Q: What is the target, and where is the site?

A: It is 7,8-dihydroneopterin aldolase, a folate biosynthesis enzyme, from an Eisenbacteria bacterium. The site combines helical surface with neighboring loops. All structures and outcomes here reflect a model's predictions rather than laboratory measurements.

Q: Here is the target sequence, possibly a single domain: MDRMSLVNMVLFPRLGVTEWEKEGVNKVALDLDLYLDMEAAAREDRMSATVDYSEVYTRVQEVSKVRKYHLIESLTHDIVQTVFESFPQVVRVVARLRKKNLPFDANLDHVEVSLDRSR

The starting binder is this nanobody, numbered sequentially: QVQLQESGGGLVQAGGSLRLSCAKSGRTSGYSVMGWFRQAPGKEREFVAAISLLIGRTNYADSVKGRFTILRDKGMNTAYLQMNSLEPEDTAVYYCAAGSILGVSLEEYEFWGQGTQVTVSS

Co-folded model of the target and the binder:
Amino acid sequence: MDRMSLVNMVLFPRLGVTEWEKEGVNKVALDLDLYLDMEAAAREDRMSATVDYSEVYTRVQEVSKVRKYHLIESLTHDIVQTVFESFPQVVRVVARLRKKNLPFDANLDHVEVSLDRSR
Amino acid sequence: QVQLQESGGGLVQAGGSLRLSCAKSGRTSGYSVMGWFRQAPGKEREFVAAISLLIGRTNYADSVKGRFTILRDKGMNTAYLQMNSLEPEDTAVYYCAAGSILGVSLEEYEFWGQGTQVTVSS
């Protein structure tokens, strides 16, 4: 199945337990795989037959800022649901969200949440 | 740039119901949160309810929880406030607002409607 990916999209969501925001501290990175049939768009060279990745980018940025998230799982869930609601051509989404700035002293590179959903 | 039009206000007896409507138009990208605030005579404008048109999540003031429900149109241009079990203390001008953050503070809402009067008689 054909796929469009937005790779290493940096987000500054409202994360954590405090009410005040330190946006730089809450940096995460997202890989977003969108599965859709691209044959018509490829043959016809026509924007209306594909997903506009700039609109995907904008929607994801808006989701990350719209509320406080206590869990990166919840942010990733809302991202996936927004893609399904906004882009009816997309039949499957894989979202991988990475957080390096951890609330404990850890000998690992990052924590990653991966959600894989189909319509 | 964003324009908001409220409707649905009026006079109602205590215990009754009203539904407010707010239609959003103009450049709407990035202003996906719609909220309702109210201002009674001699009081400051206070938060009532808000919804993200984008993710569907809601916030409510404690004073209206269980009585009011905020809803979105699936087309994402309109928010509704269903007000049940109305009390005389709910009497106020109700303002629709739009912003980018699902918050409870006036400062988080950039665009405002003209207001619609709700009067609850005892």
């Amino acid at each position: 199945m054909d796929r469009m990916s937005l790779v290493n999209m940096v987000l500054f969501p409202r994360l954590g337990v405090t009410e005040w925001e330190k946006e730089g501290v809450n940096k995460v990175a997202l890989d977003l795989d969108l599965y859709l049939d691209m044959e018509a768009a490829a043959r016809e060279d026509r924007m209306s037959a594909t997903v506009d990745y700039s609109e995907v980018y904008t929607r994801v940025q808006e989701v990350s800022k719209v509320r406080k998230y206590h869990l990166i799982e919840s942010l990733t869930h809302d991202i996936v649901q927004t893609v399904f609601e906004s882009f009816p051509q997309v039949v499957r989404v894989v979202a991988r969200l990475r957080k390096k700035n951890l609330p404990f002293d850890a000998n690992l590179d990052h924590v990653e949440v991966s959600l894989d959903r189909s319509r | 740039q964003v324009q908001l039009q409220e409707s649905g206000g009026g006079l109602v007896q205590a215990g009754g119901s009203l539904r407010l409507s707010c239609a959003k138009s103009g450049r709407t990208s990035g202003y996906s949160v719609m909220g309702w605030f109210r201002q009674a005579p001699g009081k400051e404008r206070e938060f009532v309810a808000a919804i993200s048109l984008l993710i569907g999540r809601t916030n409510y003031a404690d004073s209206v929880k269980g009585r009011f429900t905020i809803l979105r149109d699936k087309g994402m241009n309109t928010a509704y406030l269903q007000m049940n079990s109305l009390e005389p203390e709910d009497t106020a001008v109700y303002y629709c607002a739009a912003g980018s953050i699902l918050g409870v503070s006036l400062e988080e809402y950039e665009f405002w409607g003209q207001g619609t009067q709700v009067t609850v008689s005892s």

How do they meet?

A: In the binder's CDR2, Leu54 and Ile55 lie against a target patch around Val63, while Arg57 forms a salt bridge with target Asp78. Framework Arg72 pairs with target Glu85. The backbones of binder Gly30 and Leu102 hydrogen-bond to target Glu62 and Val66, respectively.

Q: Would an I101Y candidate be preferred over the starting design?

A: Yes, it is predicted to bind better and becomes the current lead. In CDR3, Ile101 only grazes the target, whereas tyrosine packs against target Arg14 and Arg67. Its broad ring probably suits those flat, charged groups. The binder's Arg57 salt bridge is lost.

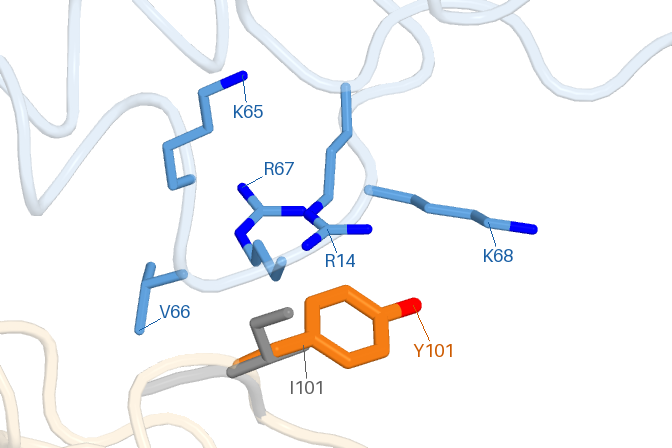
I101Y beside target Arg14 and Arg67, with the old side chain gray, the new one orange and target residues blue. The close-ups each come from a single predicted structure, whose polar contacts are dashed; some don't hold up in repeat predictions, and the text doesn't count them.

Q: Do S29H, S52Y and S100T together gain affinity?

A: Yes, predicted affinity improves, and all three carry forward. The serines made little contact. Now His29 in CDR1 rests on target Thr58, and Tyr52 in CDR2 covers target Val63 and Val66, while Thr100 in CDR3 stays peripheral. Binder Ile55 shifts from those valines toward target Gln81 and Thr82, and the Arg57 bridge returns. Covering hydrophobic surface plausibly helps, but no single replacement can take the credit.

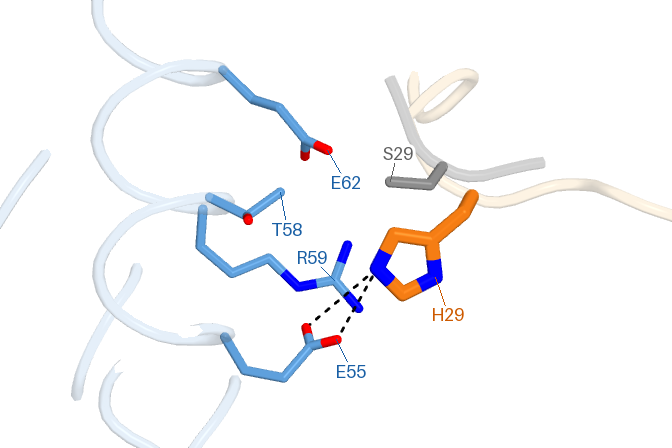
S29H near target Thr58 and Glu62.

Q: Is I55F with R57E an upgrade?

A: No, a large predicted downgrade. Phe55 touches the same target residues as isoleucine: Asp78, Gln81 and Thr82. Glu57 reverses the charge relationships, pairing with target Arg67 but facing the like charge of Asp78. Binder Arg72 and Met76 also lose target Glu85. Ring bulk, repulsion or both could be responsible.

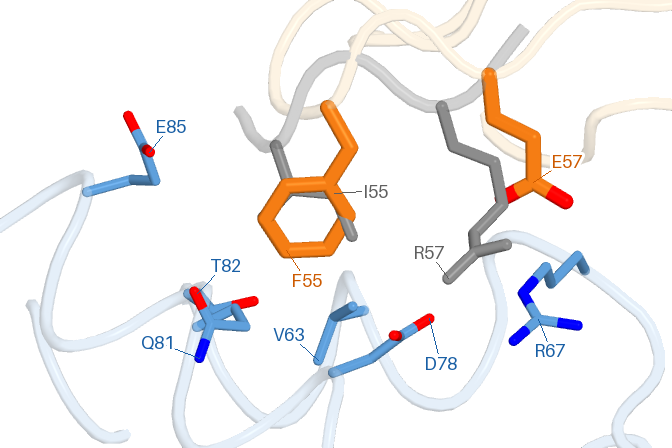
I55F and R57E with target Arg67, Asp78, Gln81 and Thr82.

Q: I only have budget for improved binding. Does L54G qualify?

A: It qualifies; predicted binding goes up, making this the current lead. Leu54 has only glancing contacts by now. With glycine there, binder Tyr52 packs against target Glu62 and hydrogen-bonds to it, although binder Met76 leaves target Glu85. Removing a poorly seated leucine may let CDR2 settle.

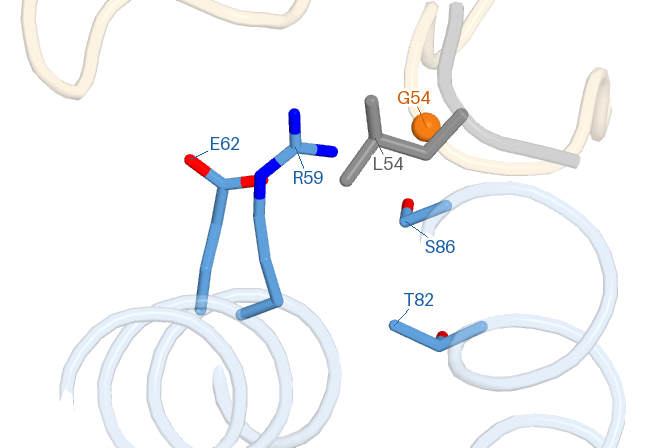
L54G near target Arg59, Glu62 and Thr82.

Q: Would I55V be preferred over the current lead?

A: No, the lead is predicted to bind far better. Valine keeps contact with target Gln81 and Thr82 but no longer packs against Asp78. Isoleucine's extra carbon apparently provides reach that matters along this helix.

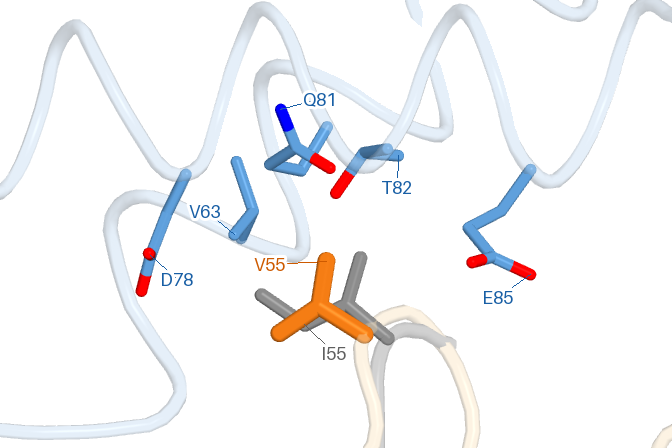
I55V beside target Asp78, Gln81 and Thr82.

Q: Is Y101F a gain-of-affinity replacement?

A: No, predicted affinity is about unchanged, so tyrosine stays. Phenylalanine preserves the packing on target Arg14, Val66 and Arg67 and adds Lys68. This suggests that the ring does the work and the hydroxyl is dispensable.

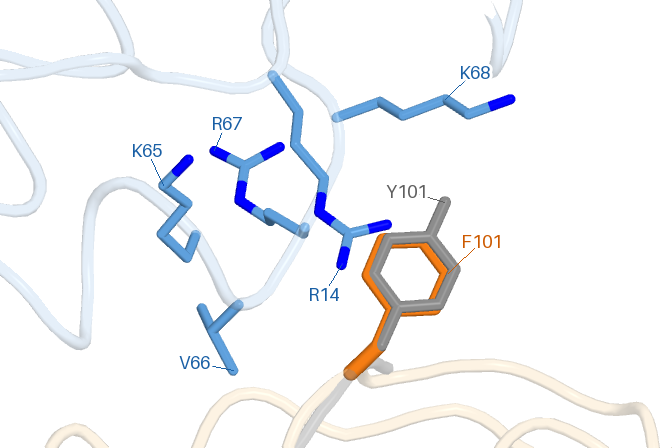
Y101F among target Arg14, Val66, Arg67 and Lys68.

Q: Is G54D an upgrade?

A: No, a severe predicted downgrade. Gly54 only brushes target Glu85, and with aspartate the model cannot place the binder reliably. A negative charge near target Glu62 and Glu85 may be repelled, but there are no dependable contacts to confirm that.

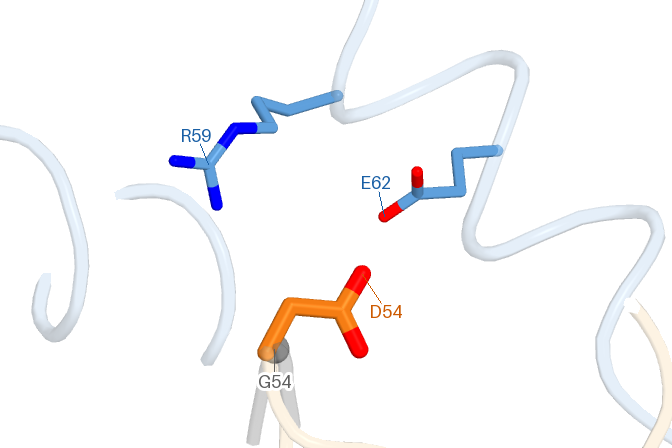
G54D overlaid on the earlier design's pose, near target Arg59 and Glu62.

Q: Does G54I with R57S earn a place in my budget?

A: It does; computed binding rises, and both replacements enter the current lead. Ile54 packs against target Arg59 and Thr82, which glycine did not. Ser57 gives up the bridge to target Asp78 but removes a positive charge beside target Arg67. The binder's Arg72 bridge disappears too. Better packing and less repulsion may outweigh those losses, though the two replacements' contributions cannot be separated.

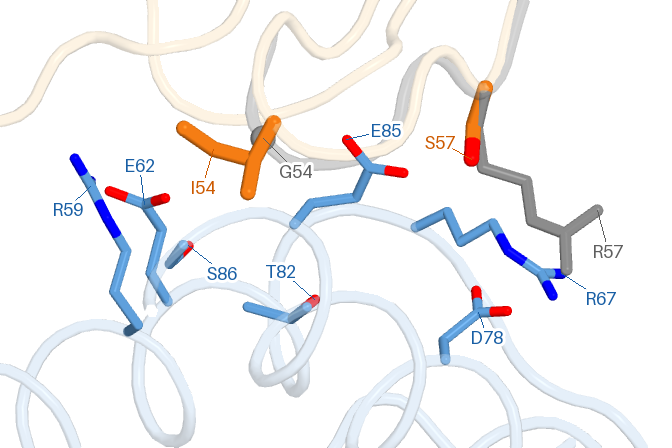
G54I and R57S with target Arg59, Arg67, Asp78 and Thr82.

Q: Would H29R be preferred for engaging the target?

A: No; neither version has a clear predicted edge, so histidine stays. In the current lead, His29 only skims target Glu55 and Thr58. Arginine forms a salt bridge with Glu55, but at the interface's rim, water probably competes well for both charges.

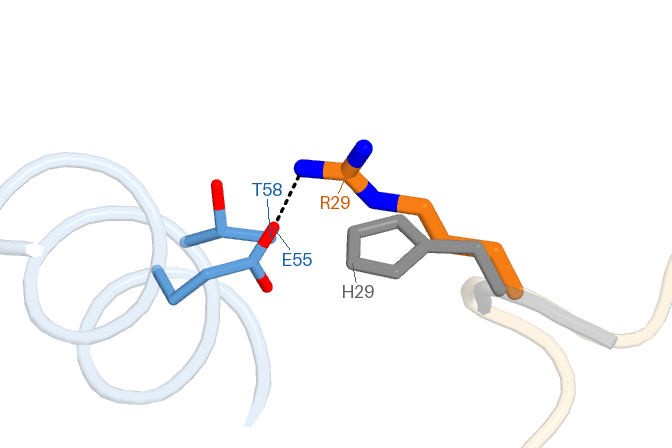
H29R beside target Glu55 and Thr58.

Q: Does L102N gain affinity?

A: No, it reduces predicted affinity. The backbone hydrogen bond from this CDR3 position to target Val66 survives. Elsewhere, binder Ile54 loses target Arg59 and binder Ile55 loses target Glu85, while the Arg72 bridge returns. Leucine may help support the binding pose, but the local contacts do not explain the decline.

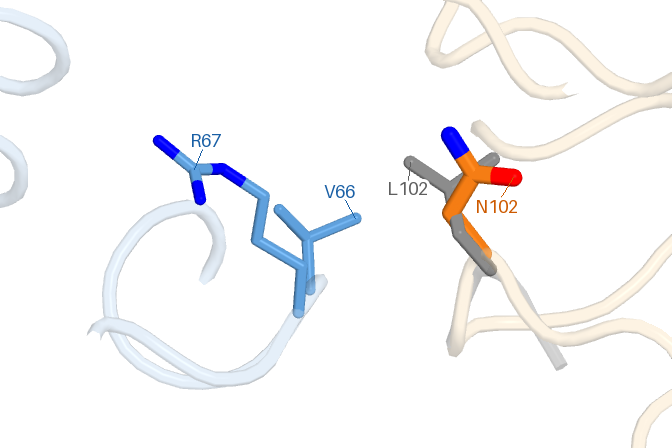
L102N beside target Val66 and Arg67.

Q: Is T100W an upgrade?

A: No, a steep downgrade in the predictions. Thr100 lightly touches target Lys65 and Val66, and the much larger tryptophan merely grazes Glu62 and Val66. Binder Tyr101 trades target Arg67 for Lys65, and binder Ile54 loses target Arg59. The bulk seems to displace useful packing while contributing little itself.

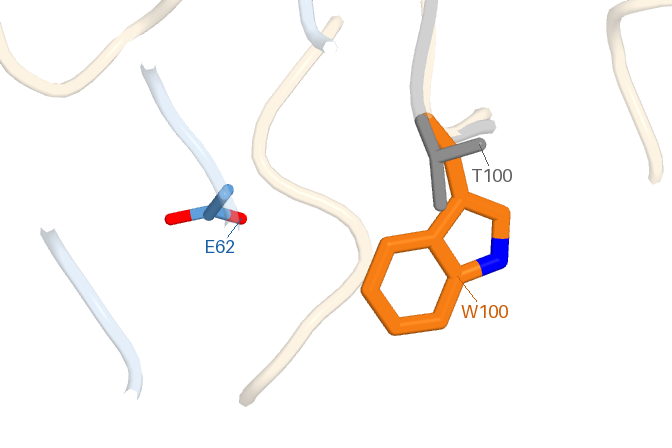
T100W near target Glu62.

Q: With funds only for better binders, does H29F qualify?

A: It doesn't; expected binding is flat. Phenylalanine packs on target Thr58 and Arg59, where histidine makes only faint contact with the helix. Extra contact at this edge apparently adds little.

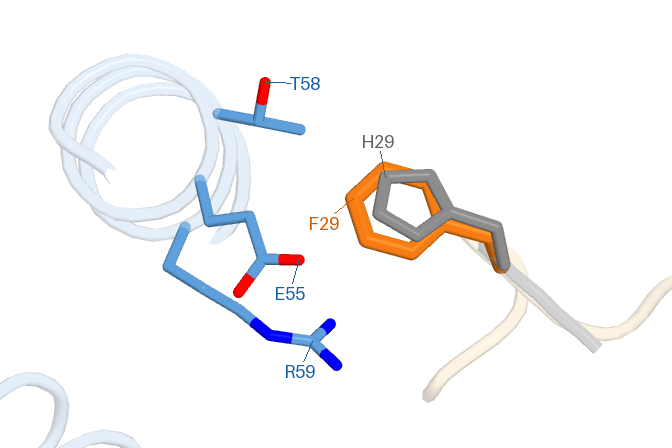
H29F with target Glu55, Thr58 and Arg59.

Q: Would V33E be favored over the current lead?

A: No, the lead is modelled to bind much better. Val33 in CDR1 has just a slight contact with target Val66, yet glutamate leaves no trustworthy binding pose. A charge beside that hydrophobic residue may be costly, or valine may support the binder's loops.

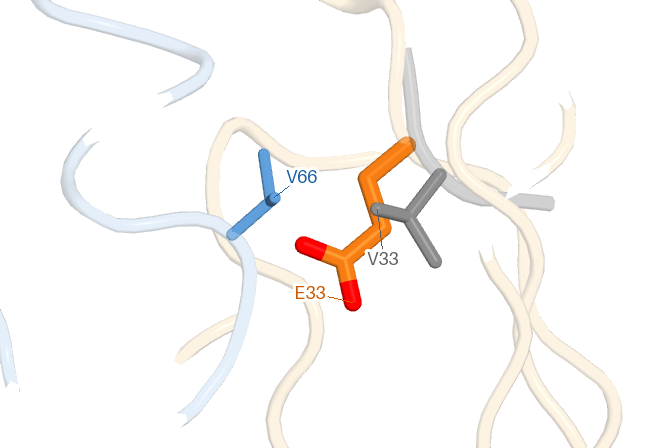
V33E near target Val66.

Q: Is S32Q a gain-of-affinity replacement?

A: No, computed affinity stays about level, and serine remains. Ser32 in CDR1 hydrogen-bonds to target Glu62, while glutamine packs against it instead. One interaction seems to compensate for the other.

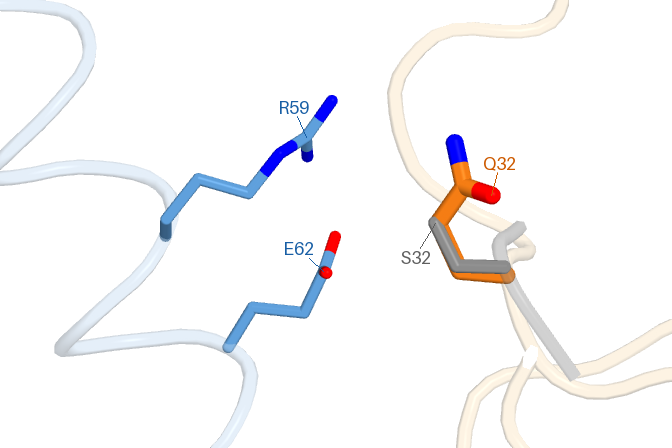
S32Q beside target Arg59 and Glu62.

Q: Is G30R an upgrade?

A: No, more of a predicted sidegrade, so glycine stays. Both residues only brush target Glu62, and binder Ile55 loses its packing on target Glu85. Arginine forms no salt bridge, a reminder that opposite charges also need suitable geometry.

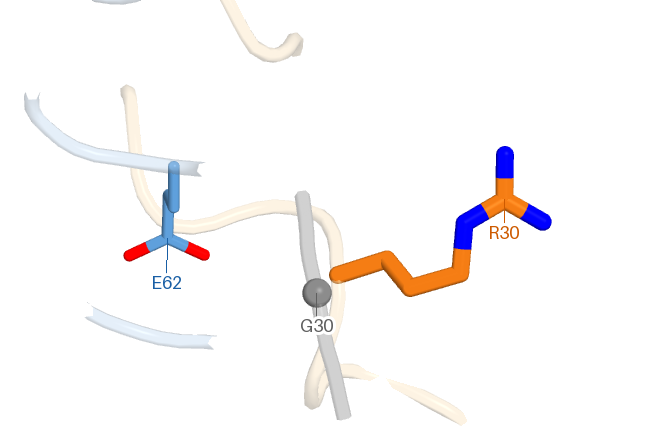
G30R near target Glu62.

Q: On my budget for improved binding, does H29D make the cut?

A: It doesn't; predicted binding is essentially flat. Histidine's light contacts with target Glu55 and Thr58 give way to no consistent contact at all. As with arginine and phenylalanine, the result suggests that this position carries little of the interface.

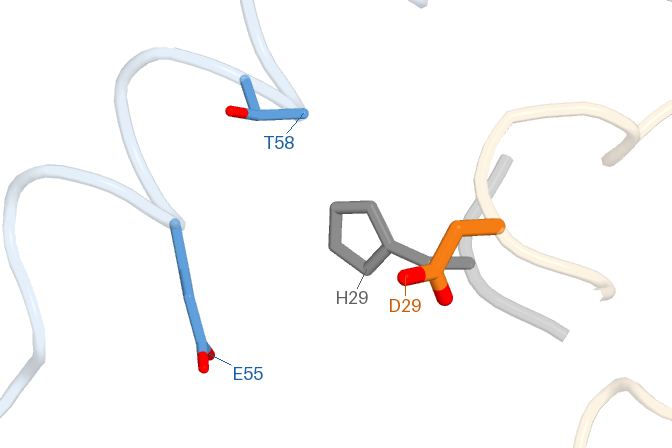
H29D near target Glu55 and Thr58.

Q: Which design is best overall?

A: The candidate that introduces G54I and R57S. Relative to the start, it carries S29H, S52Y, L54I, R57S, S100T and I101Y. It is predicted to bind far better, with a confidently modelled interface.

Its sequence is: QVQLQESGGGLVQAGGSLRLSCAKSGRTHGYSVMGWFRQAPGKEREFVAAIYLIIGSTNYADSVKGRFTILRDKGMNTAYLQMNSLEPEDTAVYYCAAGTYLGVSLEEYEFWGQGTQVTVSS

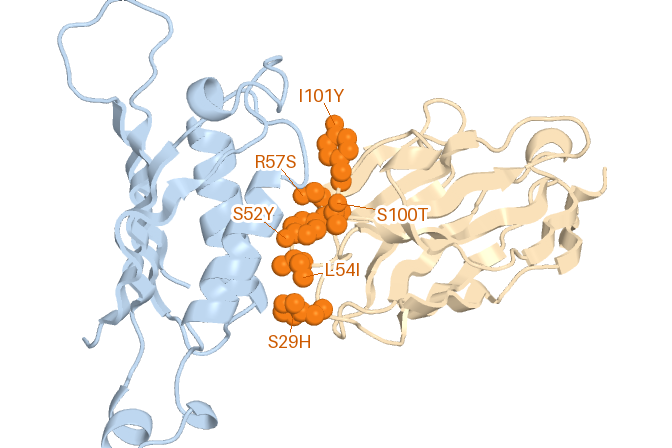
The final complex, with the target pale blue, the binder pale orange and side chains that differ from the start as orange spheres.

Q: What does this target want from a binder?

A: The predictions favor well-fitted aromatic and aliphatic side chains. An aromatic ring at binder position 101, tyrosine or phenylalanine, lies against target Arg14, Val66 and Arg67. Binder Tyr52 covers target Val63 and Val66 and, like binder Ser32, hydrogen-bonds to target Glu62. Binder Ile54 meets target Arg59 and Thr82, while binder Ile55 spans target Asp78, Gln81, Thr82 and Glu85. Binder Leu102 supplies a backbone hydrogen bond to target Val66 and is preferred over asparagine.

Despite the site's many charges, the best predicted design has no salt bridges and carries a small, neutral serine at position 57. Binder position 29 tolerates varied chemistry, and the replacements at 30 and 32 make little difference. The predictions argue against acidic residues at binder positions 33 and 54, shortening Ile55, combining Phe55 with Glu57, and placing a bulky tryptophan at 100.